The target is a DUF5318 domain-containing protein from Corynebacterium: MFTYQHEVSHEWQRRATLRAYHAGLVPKEELCDADFLLRAAAEHHGEASKRTCPICDRDMREVRWVYSEKLGRRTGTARSEAEIDTLVGEVGPITVHKVEVCPHCHWNHLLQEWTATPVR

The starting binder is a nanobody (VHH): ELQLVESGGGLVQAGGSLTVSCAASGRLLSDYSNGWSRQAPGKERELVAVIYVDGRTHYADTVKGRFTISRDNAKNTLYLQMNSLKPEDTAMYYCAAGDDKYQTMDYWGQGTQVTVSG

Predicted starting complex, target first:
Amino acid sequence: MFTYQHEVSHEWQRRATLRAYHAGLVPKEELCDADFLLRAAAEHHGEASKRTCPICDRDMREVRWVYSEKLGRRTGTARSEAEIDTLVGEVGPITVHKVEVCPHCHWNHLLQEWTATPVR
Amino acid sequence: ELQLVESGGGLVQAGGSLTVSCAASGRLLSDYSNGWSRQAPGKERELVAVIYVDGRTHYADTVKGRFTISRDNAKNTLYLQMNSLKPEDTAMYYCAAGDDKYQTMDYWGQGTQVTVSG
Repeated sequence: MFTYQHEVSHEWQRRATLRAYHAGLVPKEELCDADFLLRAAAEHHGEASKRTCPICDRDMREVRWVYSEKLGRRTGTARSEAEIDTLVGEVGPITVHKVEVCPHCHWNHLLQEWTATPVR
Repeated sequence: ELQLVESGGGLVQAGGSLTVSCAASGRLLSDYSNGWSRQAPGKERELVAVIYVDGRTHYADTVKGRFTISRDNAKNTLYLQMNSLKPEDTAMYYCAAGDDKYQTMDYWGQGTQVTVSG
């Protein structure tokens, strides 16, 4: 069992980016650039988002990426929360990034960063 | 030491079908996710299909319903069946392999040319 600590929210950056887009300062192509593997990882290793895409208003996915020097080859990989629980039990605290991805228009944005730490 | 060699490319008429193959050596394809990428002249390389270690597949929107990725583990060979081909499918097709949890592929072949005319 693990808990999230030391949250860094990127919601302010997300709002600023969307404001610039709606003002015509940033083209859609710069924001809607999720590549094939990111979209595939979000579908197969992620979960349904509760929010719709801010660009095209279609359903989105969220995916979690894990990082730690103690993870070795497993660092920089997409993981479910169940897999994160297992990894934290094996190596202790790890960094988690949550990203939202639109499979339709390819919008993507980093939402949150945490440290996942063992409860016990 | 995973090595990937594509074959089966060629010239085909629009609306036609073609299968390209990727023979692997050195390591087993079944230990990796495998994919097909393509690069048309003047464009960036794009992945169009992936098959994961557990057999699940994912396709780019531009090829869904027309292309099918498959793997024959006994022959250590990856396939891409391309149906209802269009001129815009003209590209060099590359076989790729990597860990399905990474955002990148680690191993790439040299490519096989597919040209769709008409």

The site combines a helix running from target Phe36 to His45 with a patch around target Trp65, Thr77 and Ala78. The nanobody's CDR2 and framework lie against the helix, while CDR3 reaches both surfaces. Residues are numbered sequentially along each chain, not by an antibody scheme.

All structures and binding effects here are inferred by computation, not observed. Each design is made from and compared with the current lead, initially the starting sequence.

## Design 1: V50Y

Binder Val50, in CDR2, rests against target Phe36. Its replacement by tyrosine is predicted to impair binding, and valine stays. No reliable bound arrangement emerges, but a large ring may be hard to fit beside Phe36.

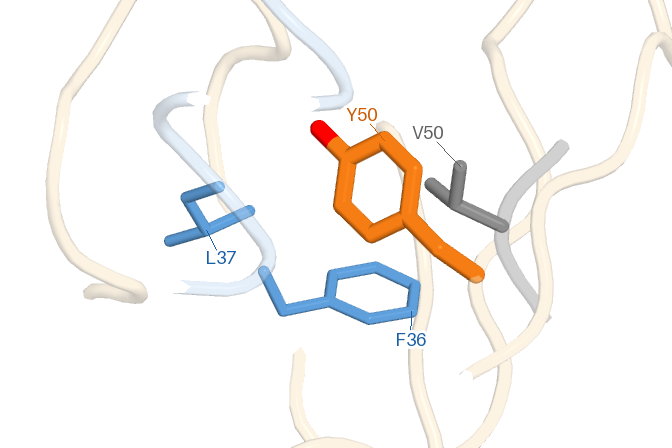
V50Y is shown with the old side chain in gray, the new one in orange, and target Phe36 and Leu37 in blue. Each close-up shows one of several predicted models, with close polar atoms joined by dashes; some don't hold up in repeat predictions, and the text doesn't count them.

## Design 2: Q103L

In CDR3, binder Gln103 lies against target Leu38 and Trp65. With leucine in its place the modelled interface deteriorates, so the lead is unchanged. The new contacts are uncertain. Despite its hydrophobic neighbours, this position may need a polar tip.

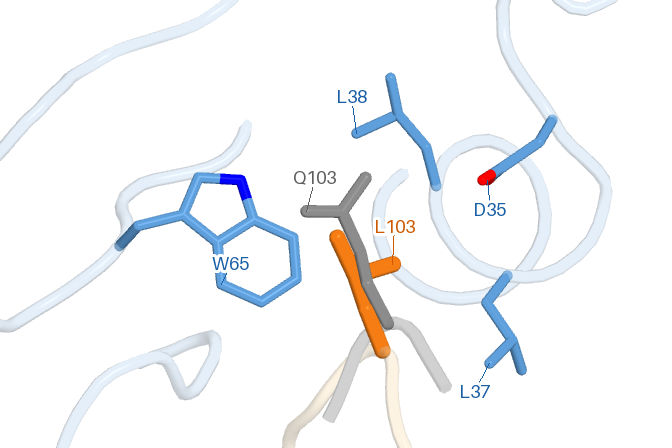
Q103L appears with target Asp35, Leu37, Leu38 and Trp65.

## Design 3: Y52V and R56T

Both replacements shorten CDR2 side chains. Binder Tyr52 contacts target Ala40 and His44, while binder Arg56 leans on that histidine and hydrogen-bonds to its backbone. The pair is expected to reduce affinity greatly and is dropped. The binder cannot be placed with confidence; lost coverage of the helix is plausible, but neither replacement can be singled out.

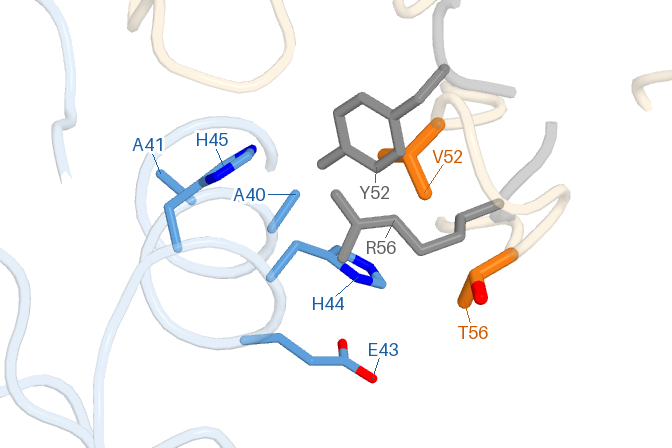
Y52V and R56T are drawn beside target Ala40, Glu43 and His44.

## Design 4: Y52M, H58V and D100S

Binder Tyr52 meets target Ala40 and His44, binder His58 meets target Phe36, Ala40 and Glu43, hydrogen-bonding to the last, and the backbone of binder Asp100 bonds to target His45. Replacing all three is predicted to impair binding severely, and none is kept. With no dependable structure and three contacts to the helix altered together, the cause remains open.

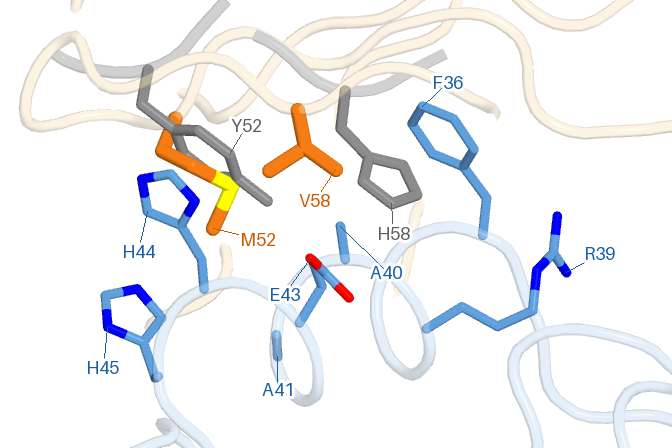
H58V and Y52M are shown with target Phe36, Ala40, Glu43 and His44.

## Design 5: Y52L

Here only binder Tyr52 changes, its ring against target Ala40 and His44 giving way to leucine. This is expected to hurt badly, so tyrosine remains. The new geometry is unresolved, but hydrophobicity alone seems insufficient: leucine lacks the flat face, reach and hydroxyl of tyrosine.

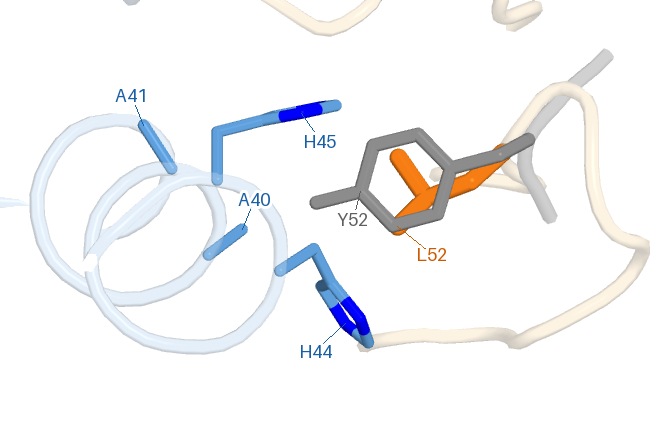
Y52L sits beside target Ala40, Ala41, His44 and His45.

## Design 6: M105D

Binder Met105, in CDR3, only grazes target Leu37. On its replacement by aspartate the modelled interface deteriorates sharply, and the lead stands. No trustworthy pose results. A carboxylate is costly to strip of water, which may explain why it suits this nonpolar neighbourhood poorly.

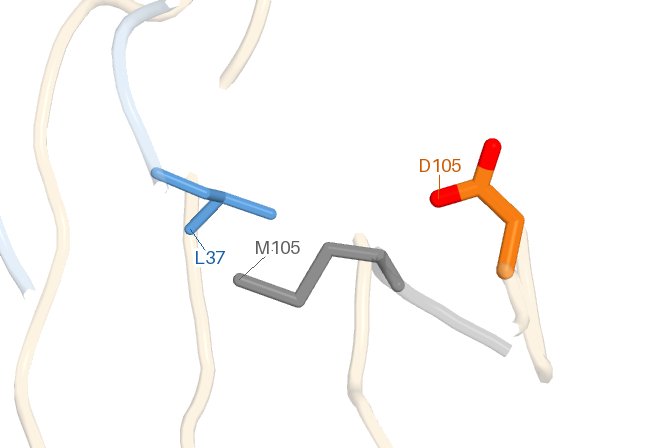
M105D is overlaid on the earlier design's pose beside target Leu37.

## Design 7: R56G

Glycine removes the side chain with which binder Arg56 contacts target His44 and hydrogen-bonds to its backbone. The replacement is predicted to improve binding, and this design becomes the current lead.

Gly56 hardly reaches the histidine, but binder Asp54 now hydrogen-bonds to it, while binder His58 loses its packing against target Glu43. Removing a long, charged side chain may let a neighbour make the more useful interaction.

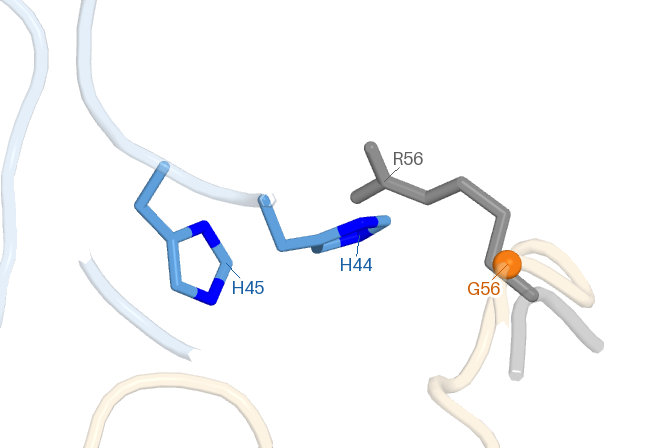
R56G appears next to target His44 and His45.

## Design 8: Y59Q and Y102R

Binder Tyr59 brushes target Phe36. Binder Tyr102 lies against target Arg73 and Thr77 and hydrogen-bonds to the Arg73 backbone. Together the replacements are expected to enhance affinity, and both are carried forward.

Gln59 remains peripheral, whereas Arg102 bonds to the backbones of target Arg73 and Thr75. Arginine's several hydrogen-bond donors suit exposed carbonyls, although this design alone cannot divide the credit.

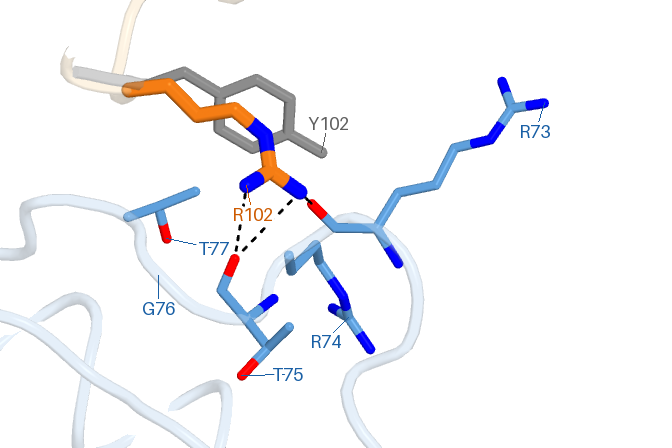
Y102R is drawn along target Arg73 through Thr77.

## Design 9: K101Y

Binder Lys101 contacts target Thr77 and Arg79, pairs backbone to backbone with target Ala78, and forms a salt bridge with target Glu83. Tyrosine here is predicted to impair binding, so lysine stays.

Tyr101 keeps the backbone pairing, adds packing against target His45 and Glu83, and hydrogen-bonds to the glutamate. The salt bridge is probably worth more than these additions, even though lysine brings a positive charge close to Arg79.

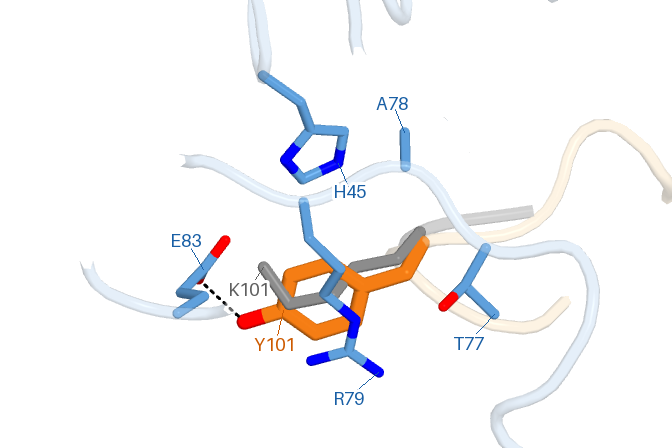
K101Y is shown among target His45, Thr77, Ala78, Arg79 and Glu83.

## Design 10: Q59Y

Binder Gln59, in marginal contact with target Phe36, returns to tyrosine. Predicted binding is essentially unchanged, and the lead keeps glutamine. Tyr59 is equally marginal, and binder Arg102 gains packing against target Thr77. The indifference of position 59 points to Y102R as the source of the gain in design 8.

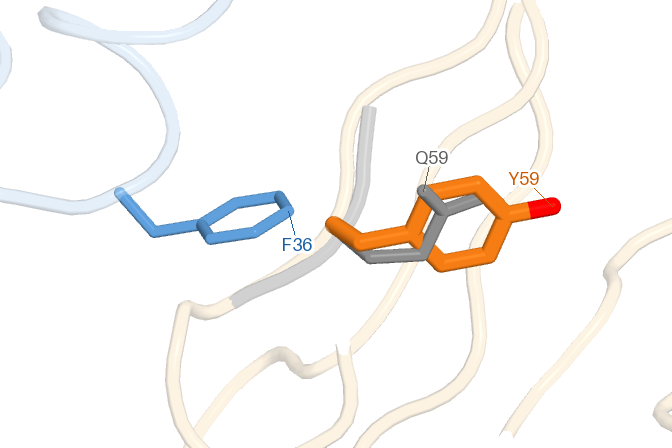
Q59Y appears with target Phe36.

## Design 11: R102G and Q103R

Binder Arg102 bonds to the backbones of target Arg73 and Thr75, and binder Gln103 rests on target Leu38 and Trp65. With both replaced, the modelled interface improves, giving a new lead.

Gly102 only skims the target. Arg103 preserves the packing and adds a salt bridge to target Asp35, and binder Lys101 no longer lies close to the like charge of target Arg79. A long aliphatic stem with a charged tip appears well matched to position 103, though glycine's flexibility may also contribute.

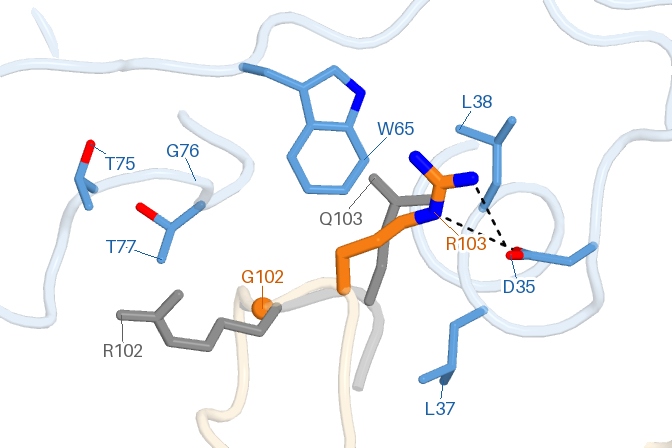
Q103R and R102G are shown with target Asp35, Leu38, Trp65 and Thr77.

## Design 12: G56L and D99S

Binder Gly56 lightly touches target His44, as binder Asp99 does target Arg73 and Thr77. The replacements are expected to leave affinity about the same and are not adopted.

Leu56 packs against His44, and Ser99 bonds to the Arg73 backbone. Other gains include a bond from the backbone of binder Thr57 to His44, but binder Asp54 loses its bond there, and binder Tyr52 loses contacts with target Ala40 and Ala41. Gains and losses seem to cancel.

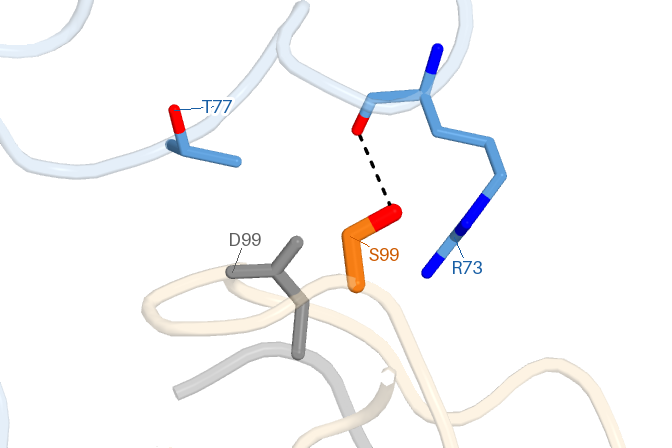
D99S is drawn beside target Arg73 and Thr77.

## Design 13: Y52F and K101Y

In the current lead, binder Tyr52 contacts target Ala40, His44 and His45 and hydrogen-bonds to the Ala41 backbone. Binder Lys101 makes its salt bridge to target Glu83. The double replacement is expected to hurt and is set aside.

Phe52 keeps most of the packing but cannot make the hydrogen bond. Tyr101 bonds to target His45, the salt bridge to Glu83 disappears, and binder Asp54 and Asp100 lose their bonds to the target histidines. A new salt bridge between binder Asp99 and target Arg73 apparently cannot compensate. Since K101Y alone was unfavourable, the value of the Tyr52 hydroxyl remains uncertain.

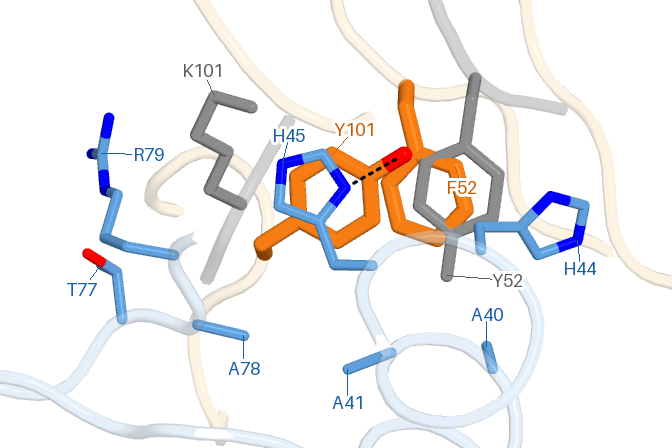
K101Y and Y52F appear with target Ala41, His44, His45 and Ala78.

## Design 14: Y52D and G56P

Aspartate replaces binder Tyr52 against target Ala40, His44 and His45, and proline replaces binder Gly56 at the edge of His44. The modelled interface deteriorates markedly, and neither is retained. No convincing complex forms in the prediction. Loss of the ring, an ill-placed charge or a constrained CDR2 backbone could each be responsible.

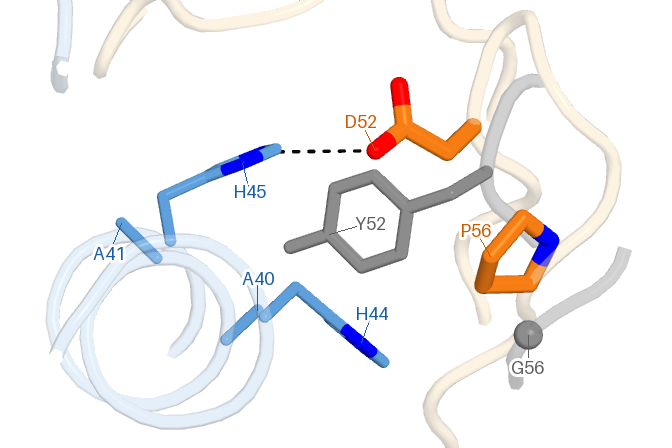
Y52D and G56P are shown by target Ala40, Ala41, His44 and His45.

## Design 15: G56N and D100L

Binder Gly56 scarcely meets target His44, and binder Asp100 bonds through its backbone to target His45. These replacements are predicted to impair binding strongly, leaving the lead as it is. The new pose is uncertain, and the old contacts do not explain the loss, since leucine could in principle make the same backbone bond.

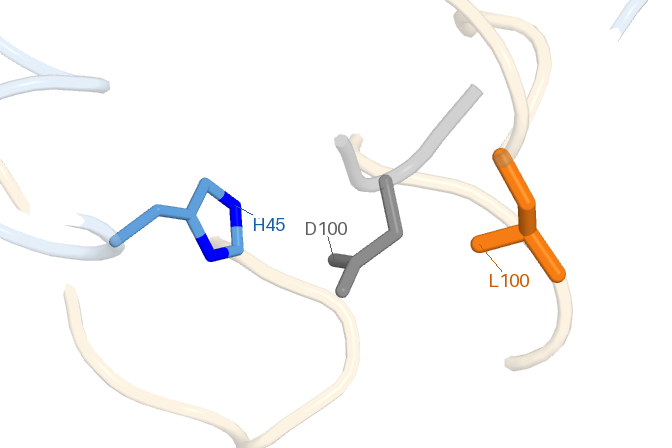
D100L is superimposed on the earlier design's pose near target His45.

## Design 16: Y52N and R103L

Binder Tyr52 covers the target helix around Ala40 and His44, while binder Arg103 pairs with target Asp35 and lies on Leu38 and Trp65. Replacing both is expected to reduce affinity substantially, so both originals stay.

Asn52 retains only a faint contact with His44, and binder Asp54 loses its bond there. Leu103 packs against target Leu37, Leu38 and Trp65 but offers no charge. The loss probably reflects the missing ring, the missing salt bridge or both.

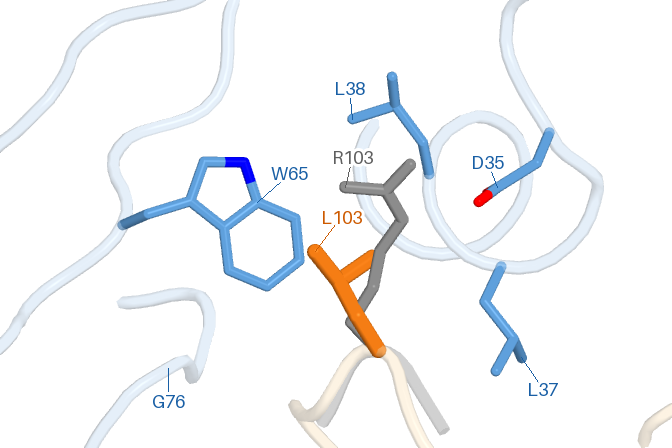
R103L is drawn among target Asp35, Leu37, Leu38 and Trp65.

## Design 17: L28A

Binder Leu28, in CDR1, has no persistent contact with the target. Shortening it to alanine is expected neither to help nor to hurt, and the lead is unchanged. Ala28 makes no lasting contact either, consistent with a position outside the interface.

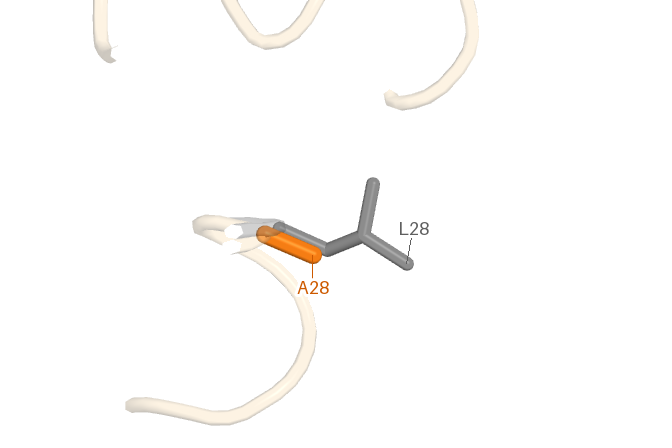
L28A is shown with no target residue near enough to draw.

## Design 18: V50M and T104L

Binder Val50 contacts target Phe36, and binder Thr104 just reaches target Leu37. Enlarging both is predicted to impair binding severely, and the pair is discarded. The binder has no well-defined placement. Crowding at position 50 would agree with V50Y, but T104L may share the blame.

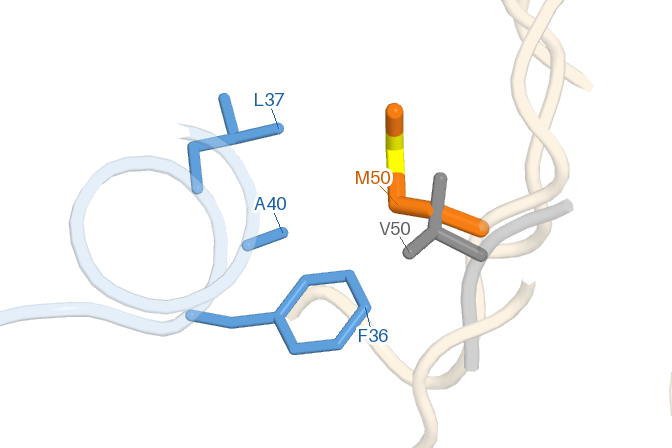
V50M appears beside target Phe36, Leu37 and Ala40.

## Design 19: L28A, S33L and H58F

Binder Leu28 and Ser33 make no sustained target contact, while binder His58 lies against target Ala40, Glu43 and His44. The three replacements together are expected to enhance affinity, and all enter the lead.

Phe58 spreads across target Phe36, Arg39, Ala40 and Glu43, Leu33 grazes target Leu37, and Ala28 stays out of contact. Binder Tyr52 gains a bond to the Ala40 backbone, while binder Lys101 again nears target Arg79. Better nonpolar coverage of the helix is a likely reason. L28A was neutral alone, but S33L and H58F cannot be separated.

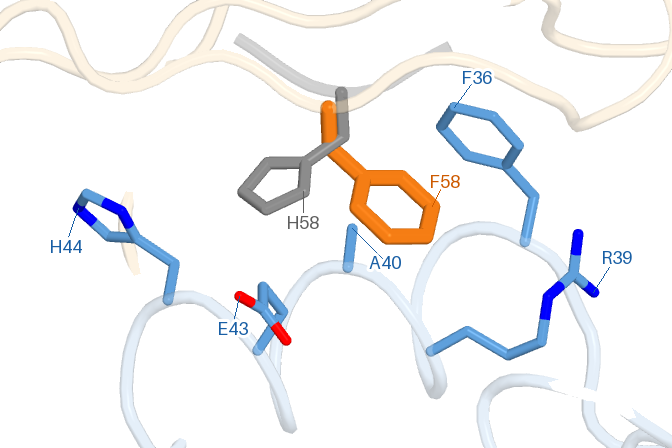
H58F is shown against target Phe36, Arg39, Ala40, Glu43 and His44.

## What the target asks of a binder

Design 19 is the best overall, with a confidently modelled interface and far better predicted binding than the start. It carries L28A, S33L, R56G, H58F, Y59Q, Y102G and Q103R: ELQLVESGGGLVQAGGSLTVSCAASGRALSDYLNGWSRQAPGKERELVAVIYVDGGTFQADTVKGRFTISRDNAKNTLYLQMNSLKPEDTAMYYCAAGDDKGRTMDYWGQGTQVTVSG

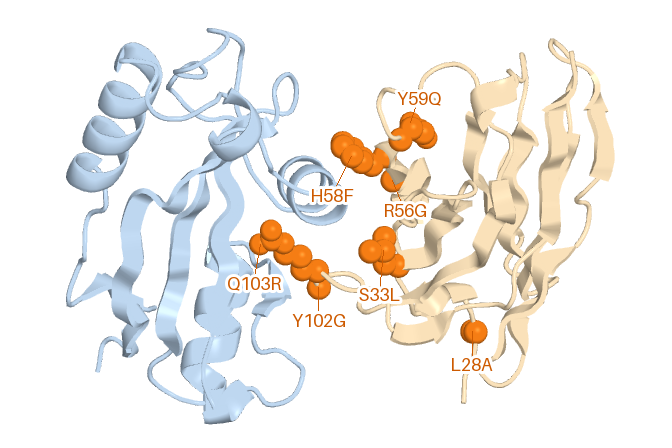
The final complex shows the target in pale blue and the binder in pale orange, with side chains that differ from the start as orange spheres.

Along the target helix, the predictions favor closely fitted nonpolar surfaces. Binder Leu47, Val50, Phe58, Ala60 and Met105 cover the area around target Phe36 and Leu37. Binder Tyr52 supplies an aromatic face and hydrogen bonds to the helix backbone, and binder Asp54 bonds to target His44, apparently aided by glycine at position 56.

In CDR3, they favor two positive side chains with acidic partners: binder Lys101 with target Glu83, and binder Arg103 with target Asp35, its stem lying on Leu38 and Trp65. Backbone bonds from binder Asp100 and Lys101 to target His45 and Ala78 complete the arrangement. Binder positions 28, 59 and 102 allow more variety.

The predictions argue against replacing binder Tyr52, enlarging Val50, placing an acid at position 105, or trading the charges at 101 and 103 for extra packing. Binder Asp100 is also best kept, although it was only ever changed alongside other residues.